The site on this SMc04008-like domain-containing protein posed a mixed chemical problem. Its hydrophobic side chains lay among arginines, lysines and acidic residues, spread over helices and loops, so a binder had to cover nonpolar surface while accommodating charges of both signs.

The target sequence was: MTDPKTETIPDIRTASMAMSPDDIRNAEAAAFRRLLSHLAARPDVQNIELMNLAGFCRNCLANWYRDAATEAGHPIDKDAARLHVYGMPYEEWRALNQREATDDQKQAFERNRPQE

The starting design, an 88-residue minibinder, was: SPVGYIEEFKRMSDEEQDEMMRIIRRELRRARRALRRSGGRDPRLRRRYEALRKALSYLPFPDVLGPGYGEDDPEARELFRELRRQLR

Backbone model:
């Protein structure tokens, strides 16, 4: 609770009308968990396809999760972050699900590399 | 045969990999600024900027495109080895 003597106008970004900062963080975490479970149900979607479509893939989500864990004071290694995102050891996921990128996908990757 | 630079990066510790990526991102920002100051047309600055973008694309995602992808990119290789010397 902020200073009780100061009337606070809700920030537009927190303006789900009275959601506390904790409520917002919990909703964001639940949405992230839903994203991970959704991706886990689509192992047929290759990381290169996500990269070419949206500029990020499951490995990006693992890196972001690792960065967030470090910011929260709980650094984890890269294998632990990937385990969290994939729901299994990363090398196992690759052996089960990853296909070699096609020449067209490689060419699209070269065209779509992050620029700025 | 000699180990490729992407495989060399994969064998680094997590901390070394993180520092390498920080160096590459810093150098990318510097190169982008220099290229903008030159009006976007200096070929040497453009080549360096593109090599940094390639390294940033290849190194975090070494397994996504297939084994060894990017190892035979001479500009990215030379840049990686230049910047690796800054790890100390």
């Amino acid at each position: 609770m902020t200073d009780p003597k100061t009337e606070t106008i809700p920030d537009i970004r927190t303006a789900s009308m009275a959601m506390s900062p904790d409520d917002i963080r919990n909703a964001e975490a639940a949405a992230f968990r839903r994203l991970l479970s959704h991706l886990a149900a689509r192992p047929d979607v290759q990381n290169i396809e996500l990269m070419n479509l949206a500029g990020f893939c499951r490995n990006c989500l693992a890196n972001w999760y690792r960065d967030a864990a470090t910011e929260a004071g709980h650094p984890i290694d890269k294998d632990a972050a990937r385990l969290h995102v994939y729901g299994m050891p990363y090398e196992e996921w690759r052996a089960l699900n990853q296909r070699e990128a096609t020449d067209d996908q490689k060419q699209a990757f070269e065209r779509n590399r992050p620029q700025e | 045969s000699p180990v490729g630079y992407i495989e060399e990066f994969k064998r680094m510790s997590d901390e070394e990999q993180d520092e390498m990526m920080r160096i590459i991102r810093r150098e990318l920002r510097r190169a982008r600024r220099a290229l903008r100051r030159s009006g976007g047309r200096d070929p040497r600055l453009r080549r360096r900027y593109e090599a940094l973008r390639k390294a940033l694309s290849y190194l975090p995602f070494p397994d996504v495109l297939g084994p060894g992808y990017g190892e035979d990119d001479p500009e990215a290789r030379e840049l990686f080895r230049e910047l690796r010397r800054q790890l100390r």

Every structure here was modelled, and every effect on binding came from a computed assessment of the interface, not from an experiment.

At the outset, the binder's second helix faced the target's Arg66 and Lys78, and its third helix lay against the target's Phe109 and Arg113. The following loop presented Phe61, Val64 and Leu65 to a target surface that included Ile48, Met51 and Phe109. Each variant was built on the baseline, the best design up to that point, and compared with it.

The first variant carried Leu35→Tyr, at a position in the binder's second helix that had no steady contact with the target. It scored level with the baseline and was not kept. The tyrosine found no partner either, which probably explains why the larger, more polar side chain made no difference.

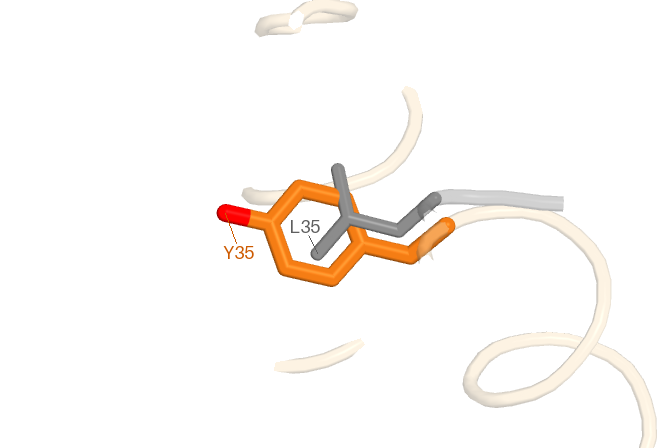
Leu35→Tyr, with the old side chain in gray and the new one in orange; target residues, blue in the close-ups, are too distant to appear here. Only one of the repeated predictions is pictured each time, with dashes for its possible hydrogen bonds; a bond that most other predictions lack is treated as absent in the text.

Ser57→Ala removed the hydroxyl from a third-helix residue that rested against the target's Phe109 and Arg113. The variant was predicted to bind more weakly. Alanine kept both neighbors, while elsewhere the binder gained polar contacts and its Leu65 left the target's Lys106. The hydroxyl may have mattered, but the contacts gave no clear explanation.

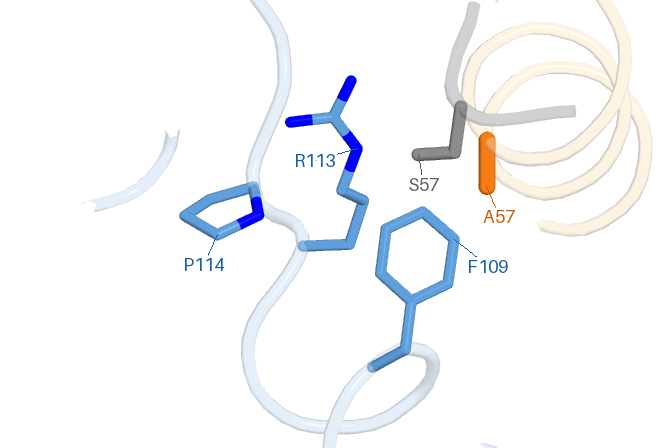
Ser57→Ala beside the target's Phe109, Arg113 and Pro114.

In the binder's loop, Leu65→Ile moved the branch point of a side chain lying against the target's Ile48, Lys106 and Phe109. Predicted binding was essentially unchanged, and leucine stayed. Isoleucine held the same partners and added a main-chain hydrogen bond to the target's Ala101, so this patch seemed to accept either aliphatic shape.

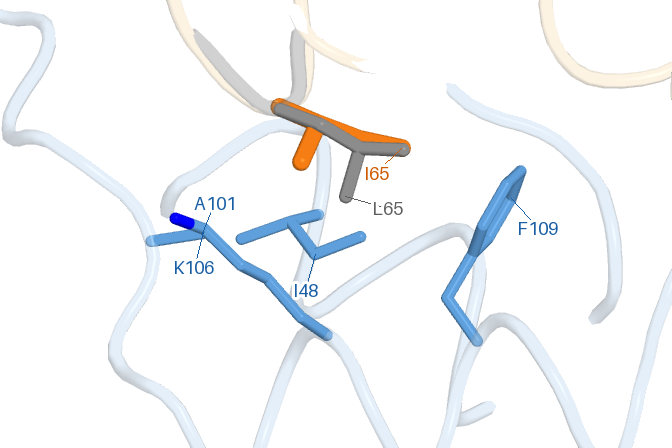
Leu65→Ile among the target's Ile48, Ala101, Lys106 and Phe109.

Lys54→Glu reversed a charge in the third helix, where the lysine lay alongside the target's Arg113. This variant scored below the baseline. The glutamate formed a salt bridge with that arginine, but it also sat close to the target's Glu110, and repulsion between the carboxylates may have outweighed the new pairing.

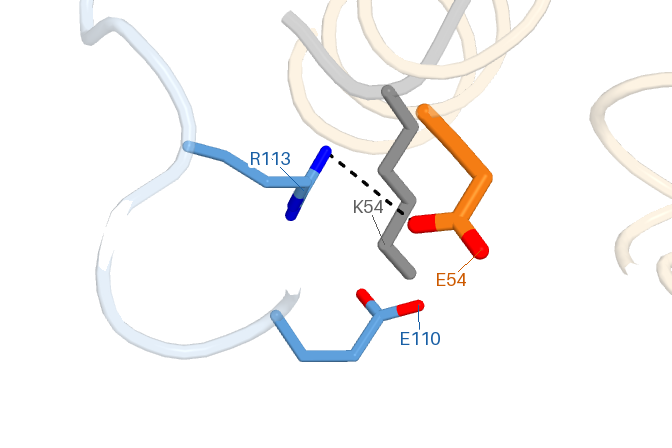
Lys54→Glu with the target's Glu110 and Arg113.

Tyr49→Phe took the hydroxyl off a third-helix ring that only grazed the target's Gln115. By the model, the variant was about as likely to bind as the baseline, which remained in place. Phenylalanine made no lasting contact, suggesting that the original touch had contributed little.

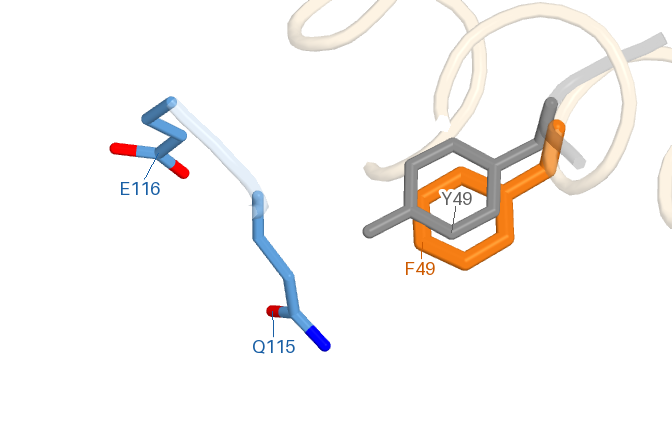
Tyr49→Phe near the target's Gln115 and Glu116.

Ser57→Val put a branched side chain where the serine met the target's Phe109 and Arg113. The model judged it less likely to bind and could not place the binder reliably. Valine may have crowded a close approach between helices, although size alone would not explain why the smaller alanine also lost ground.

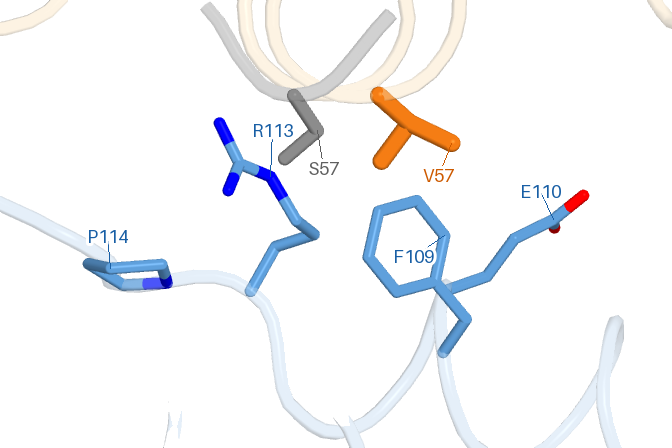
Ser57→Val with the target's Phe109, Glu110, Arg113 and Pro114.

Val64→Gly deleted a loop side chain that nestled against the target's Asn47 and Ile48. Binding was predicted to be weaker, and no dependable model of the complex emerged. Glycine offers no side chain to bury and frees the backbone, so both lost packing and a looser loop were plausible causes.

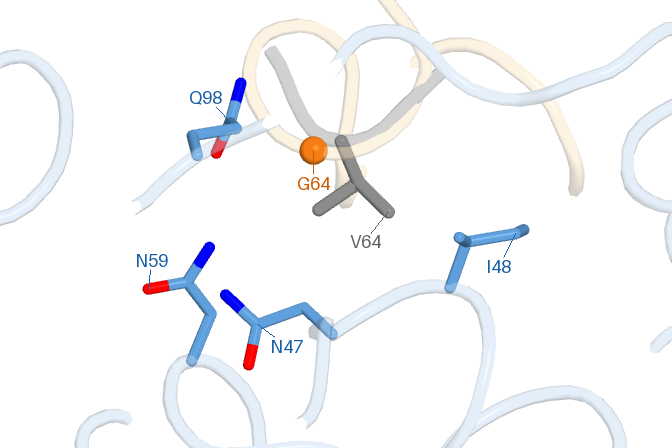
Val64→Gly with the target's Asn47, Ile48, Asn59 and Gln98.

Leu65→Phe brought an aromatic ring to the loop position that touched the target's Ile48, Lys106 and Phe109. The result scored below the baseline. The ring retained Ile48 and Phe109 but lost Lys106. Since isoleucine had been tolerated, the patch probably suited a compact aliphatic group better than a broad, rigid ring.

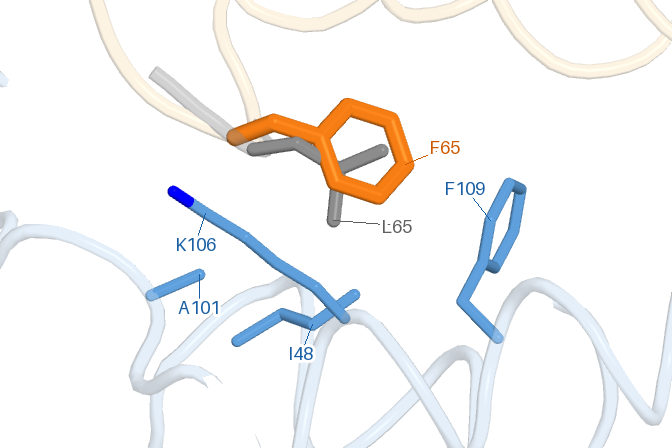
Leu65→Phe among the target's Ile48, Ala101, Lys106 and Phe109.

The next variant combined Ala55→Leu in the third helix with Pro62→Ala in the loop, neither position being in steady contact with the target. It scored above the starting design and became the baseline. The new side chains also stayed off the target, but the binder's Phe61 reached the target's Phe109, and its Asp63 gained packing with the target's Tyr90 and a backbone hydrogen bond to Arg94. The loop may have settled differently, though neither substitution could be credited alone.

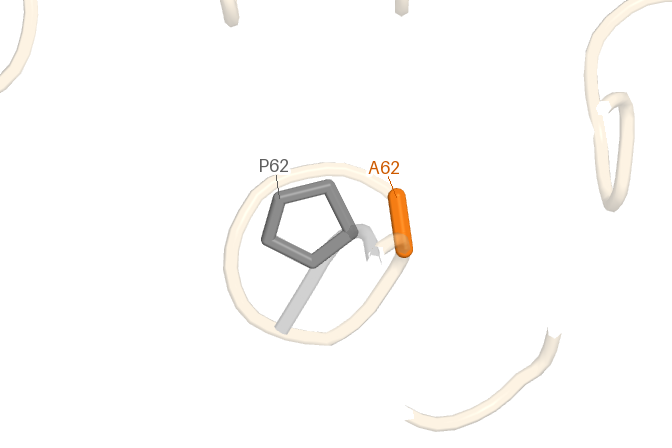
Pro62→Ala, with no target residue near enough to be drawn.

Asp14→Asn and Arg32→Ala together removed two charges from the second helix. The aspartate had lain against the target's Lys78 and hydrogen-bonded to its backbone, close to the like-charged Asp77; the arginine had engaged the target's Gln115 backbone and Glu116 carboxylate. This variant was predicted to bind far more weakly. Asparagine only brushed its neighbors, alanine made no steady contact, and the binder's Asp18 lost its salt bridge to the target's Lys78. Both ends of the helix appeared to loosen, with the share of each substitution unknown.

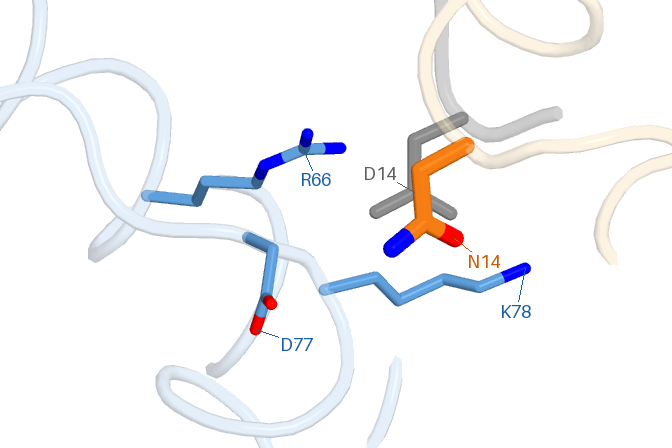
Asp14→Asn beside the target's Arg66, Asp77 and Lys78.

Arg53→His changed a third-helix residue that leaned on the target's Arg113 and Gln115 and hydrogen-bonded to the backbone of Arg113 and Pro114. Tighter binding was predicted, and the substitution was carried forward. Histidine both packed against Arg113 and hydrogen-bonded to it, while the binder's Tyr58 gained contacts with the target's Phe109 and Glu110. A compact, mostly neutral ring was probably an easier neighbor for the target's arginine than another positive charge.

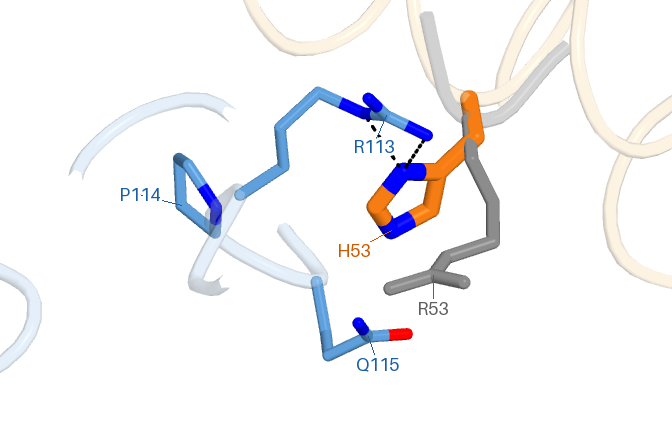
Arg53→His with the target's Arg113, Pro114 and Gln115.

Ile24→Val, at a second-helix position without steady target contact, came paired with His53→Arg, which replaced the ring touching the target's Arg113. The pair scored below the baseline. Arginine recovered its backbone hydrogen bonds, but the binder's Glu50 lost its salt bridge to Arg113, and its Tyr58 lost packing with the target's Phe109 and a hydrogen bond to Glu110. This agreed with the preceding preference for histidine, although the valine may also have contributed.

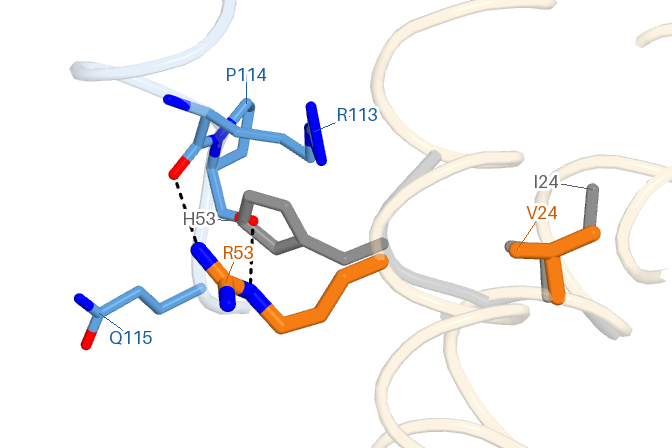
His53→Arg and Ile24→Val, shown with the target's Arg113, Pro114 and Gln115.

Lys54→Glu was then made on the current baseline, in which the lysine only skimmed the target's Arg113. The variant was far less likely to bind, by the model, and yielded no trustworthy bound arrangement. With no contacts to inspect, repulsion from the target's Glu110 remained an inference, but glutamate had now been disfavored in two backgrounds.

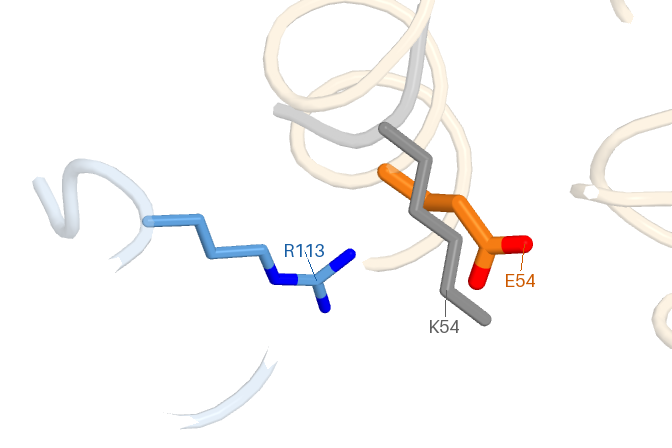
Lys54→Glu next to the target's Arg113.

Phe61→Ile replaced the loop's aromatic contact with the target's Met51, Cys60, Phe109 and Pro114. It scored far below the baseline. Isoleucine still touched Met51 and Phe109 but no longer reached Cys60 or Pro114. Hydrophobic character alone seemed insufficient here, presumably because spanning this surface took the length and breadth of a ring.

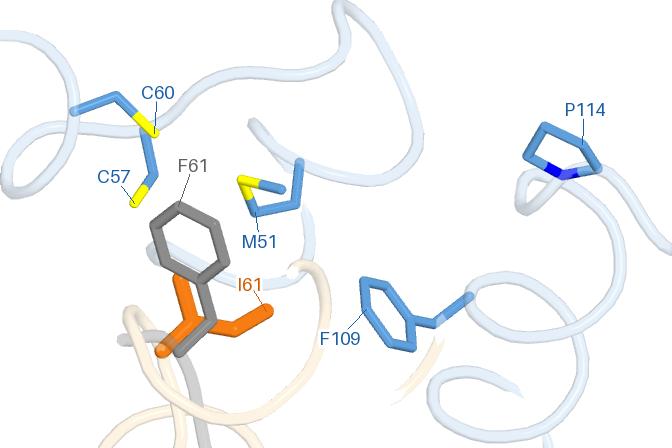
Phe61→Ile among the target's Met51, Cys57, Cys60, Phe109 and Pro114.

Asp63→Ser and Leu65→Phe altered the loop together. The aspartate had packed against the target's Arg94 and made backbone hydrogen bonds to Arg94 and Gln98; the leucine had touched the target's Ile48 and Phe109 and bonded through its main chain to Ala101. Predicted binding was much weaker. Serine kept the backbone bonds and added a hydrogen bond to the target's Tyr90, but lost the Arg94 packing. Phenylalanine gained the target's Lys106 and lost the Ala101 bond, and the binder's Tyr58 disengaged. Since phenylalanine had already been unfavorable alone, the cost of serine was uncertain.

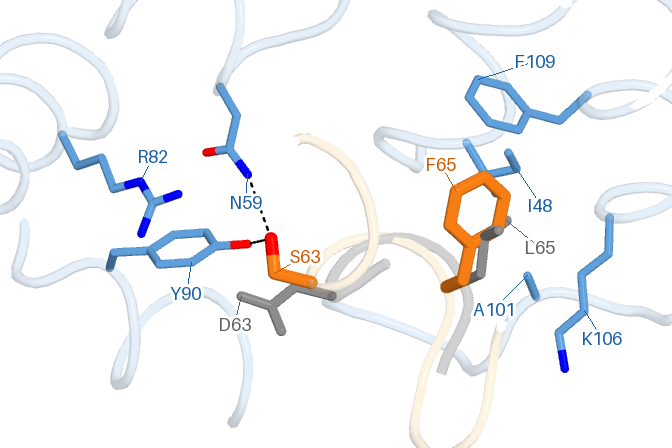
Leu65→Phe and Asp63→Ser, with target residues including Ile48, Tyr90, Ala101, Lys106 and Phe109.

Leu56→Tyr enlarged a third-helix side chain that touched the target's terminal Glu116. The variant was predicted to bind more tightly and became the baseline. Tyrosine lay along the target's Pro114, Gln115 and Glu116 and hydrogen-bonded to the Gln115 backbone. The binder's Leu28 and Arg29 also met Glu116, and its Arg32 formed a salt bridge with it. The ring likely helped seat the target's tail against both binder helices.

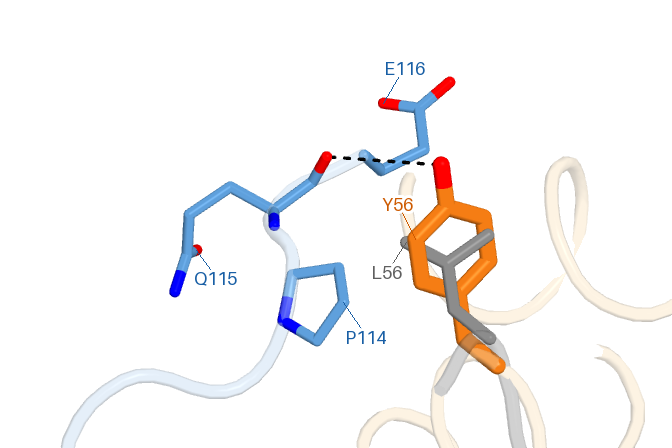
Leu56→Tyr alongside the target's Pro114, Gln115 and Glu116.

Asp18→Glu added a methylene to the second-helix carboxylate that formed salt bridges with the target's Arg66 and Lys78. The model rated this variant much less likely to bind. Only the Arg66 bridge survived, the binder's Asp14 stopped packing against Lys78, and its distant Leu65 lost the target's Ile48 and Ala101. With charge conserved, the extra length was the probable cause, perhaps by shifting how the whole binder sat.

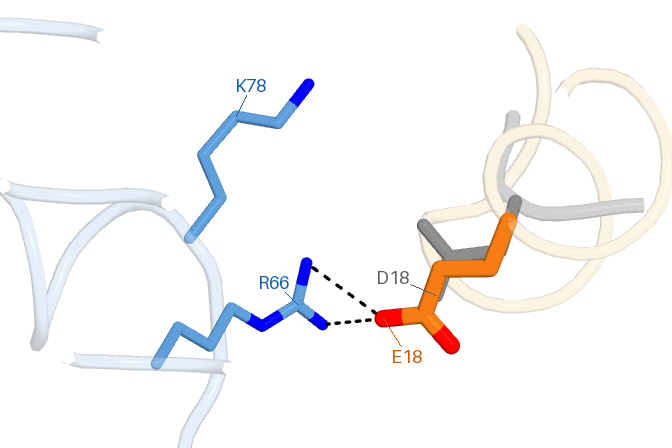
Asp18→Glu with the target's Arg66 and Lys78.

Leu65→Ile recurred on a baseline whose leucine touched the target's Ile48, Lys106 and Phe109 and already made the main-chain bond to Ala101. The two designs scored about the same, so leucine was retained. Isoleucine gave up Ile48 but preserved the rest, again suggesting some latitude among aliphatic side chains of this size.

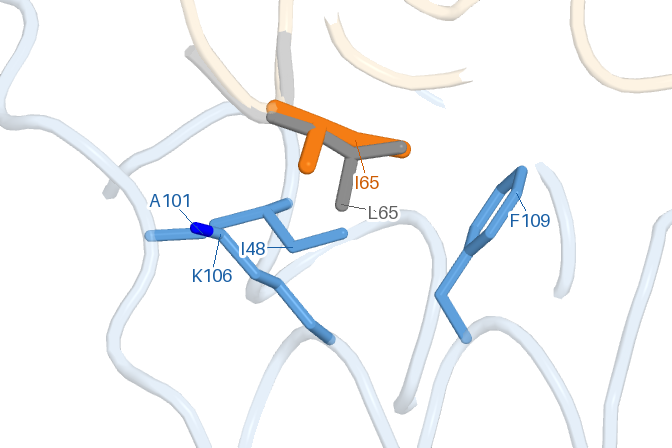
Leu65→Ile with the target's Ile48, Ala101, Lys106 and Phe109.

Glu50→Gln and Tyr56→Lys changed two third-helix residues, one salt-bridged to the target's Arg113 and the other lying along its tail from Pro114 to Glu116. The variant was predicted to bind more weakly. Glutamine merely brushed Glu116, lysine found no steady partner, and the binder's Arg25, Leu28 and Arg29 all stopped packing against Glu116. Losing the salt bridge, the ring or both could have accounted for the decline.

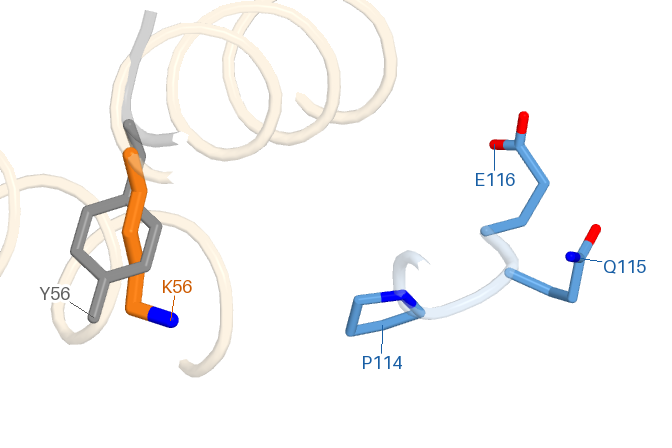
Tyr56→Lys near the target's Pro114, Gln115 and Glu116.

The best design overall carried Arg53→His, Ala55→Leu, Leu56→Tyr and Pro62→Ala. It scored far above the starting design, and its interface was predicted with confidence.

Its sequence was: SPVGYIEEFKRMSDEEQDEMMRIIRRELRRARRALRRSGGRDPRLRRRYEALHKLYSYLPFADVLGPGYGEDDPEARELFRELRRQLR

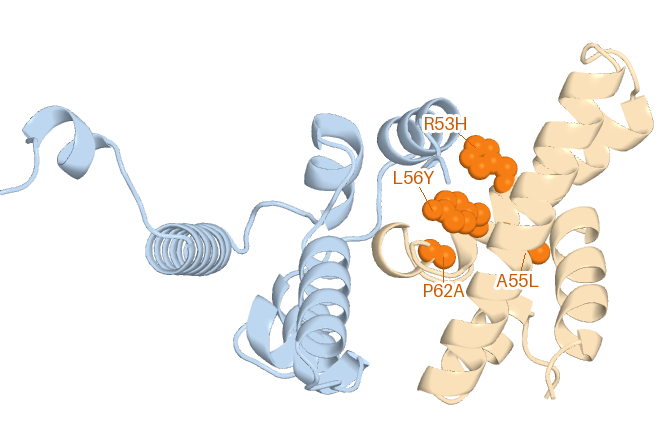
The whole final complex, with the target in pale blue, the binder in pale orange and the side chains that differ from the start as orange spheres.

Against this target, the predictions favored a hydrophobic binder loop with an aromatic ring at Phe61, a packing side chain at Val64, and leucine or isoleucine at position 65. On the third helix they favored serine at 57, histidine at 53 beside the target's Arg113, and tyrosine at 56 along the target's tail. The binder's Leu55 and Ala62 were favored as a pair, apparently indirectly. On the second helix, the short carboxylate of Asp18 was preferred for bridging the target's Arg66 and Lys78. The binder's Asp14, Arg32, Glu50 and Asp63 also looked worth keeping, though each was changed only alongside another substitution.

The predictions argued against isoleucine at binder position 61, glycine at 64, phenylalanine at 65, and alanine or valine at 57. They also disfavored glutamate at 18, where matching the charge was not enough, and at 54, where pairing with the target's Arg113 brought the carboxylate close to its Glu110.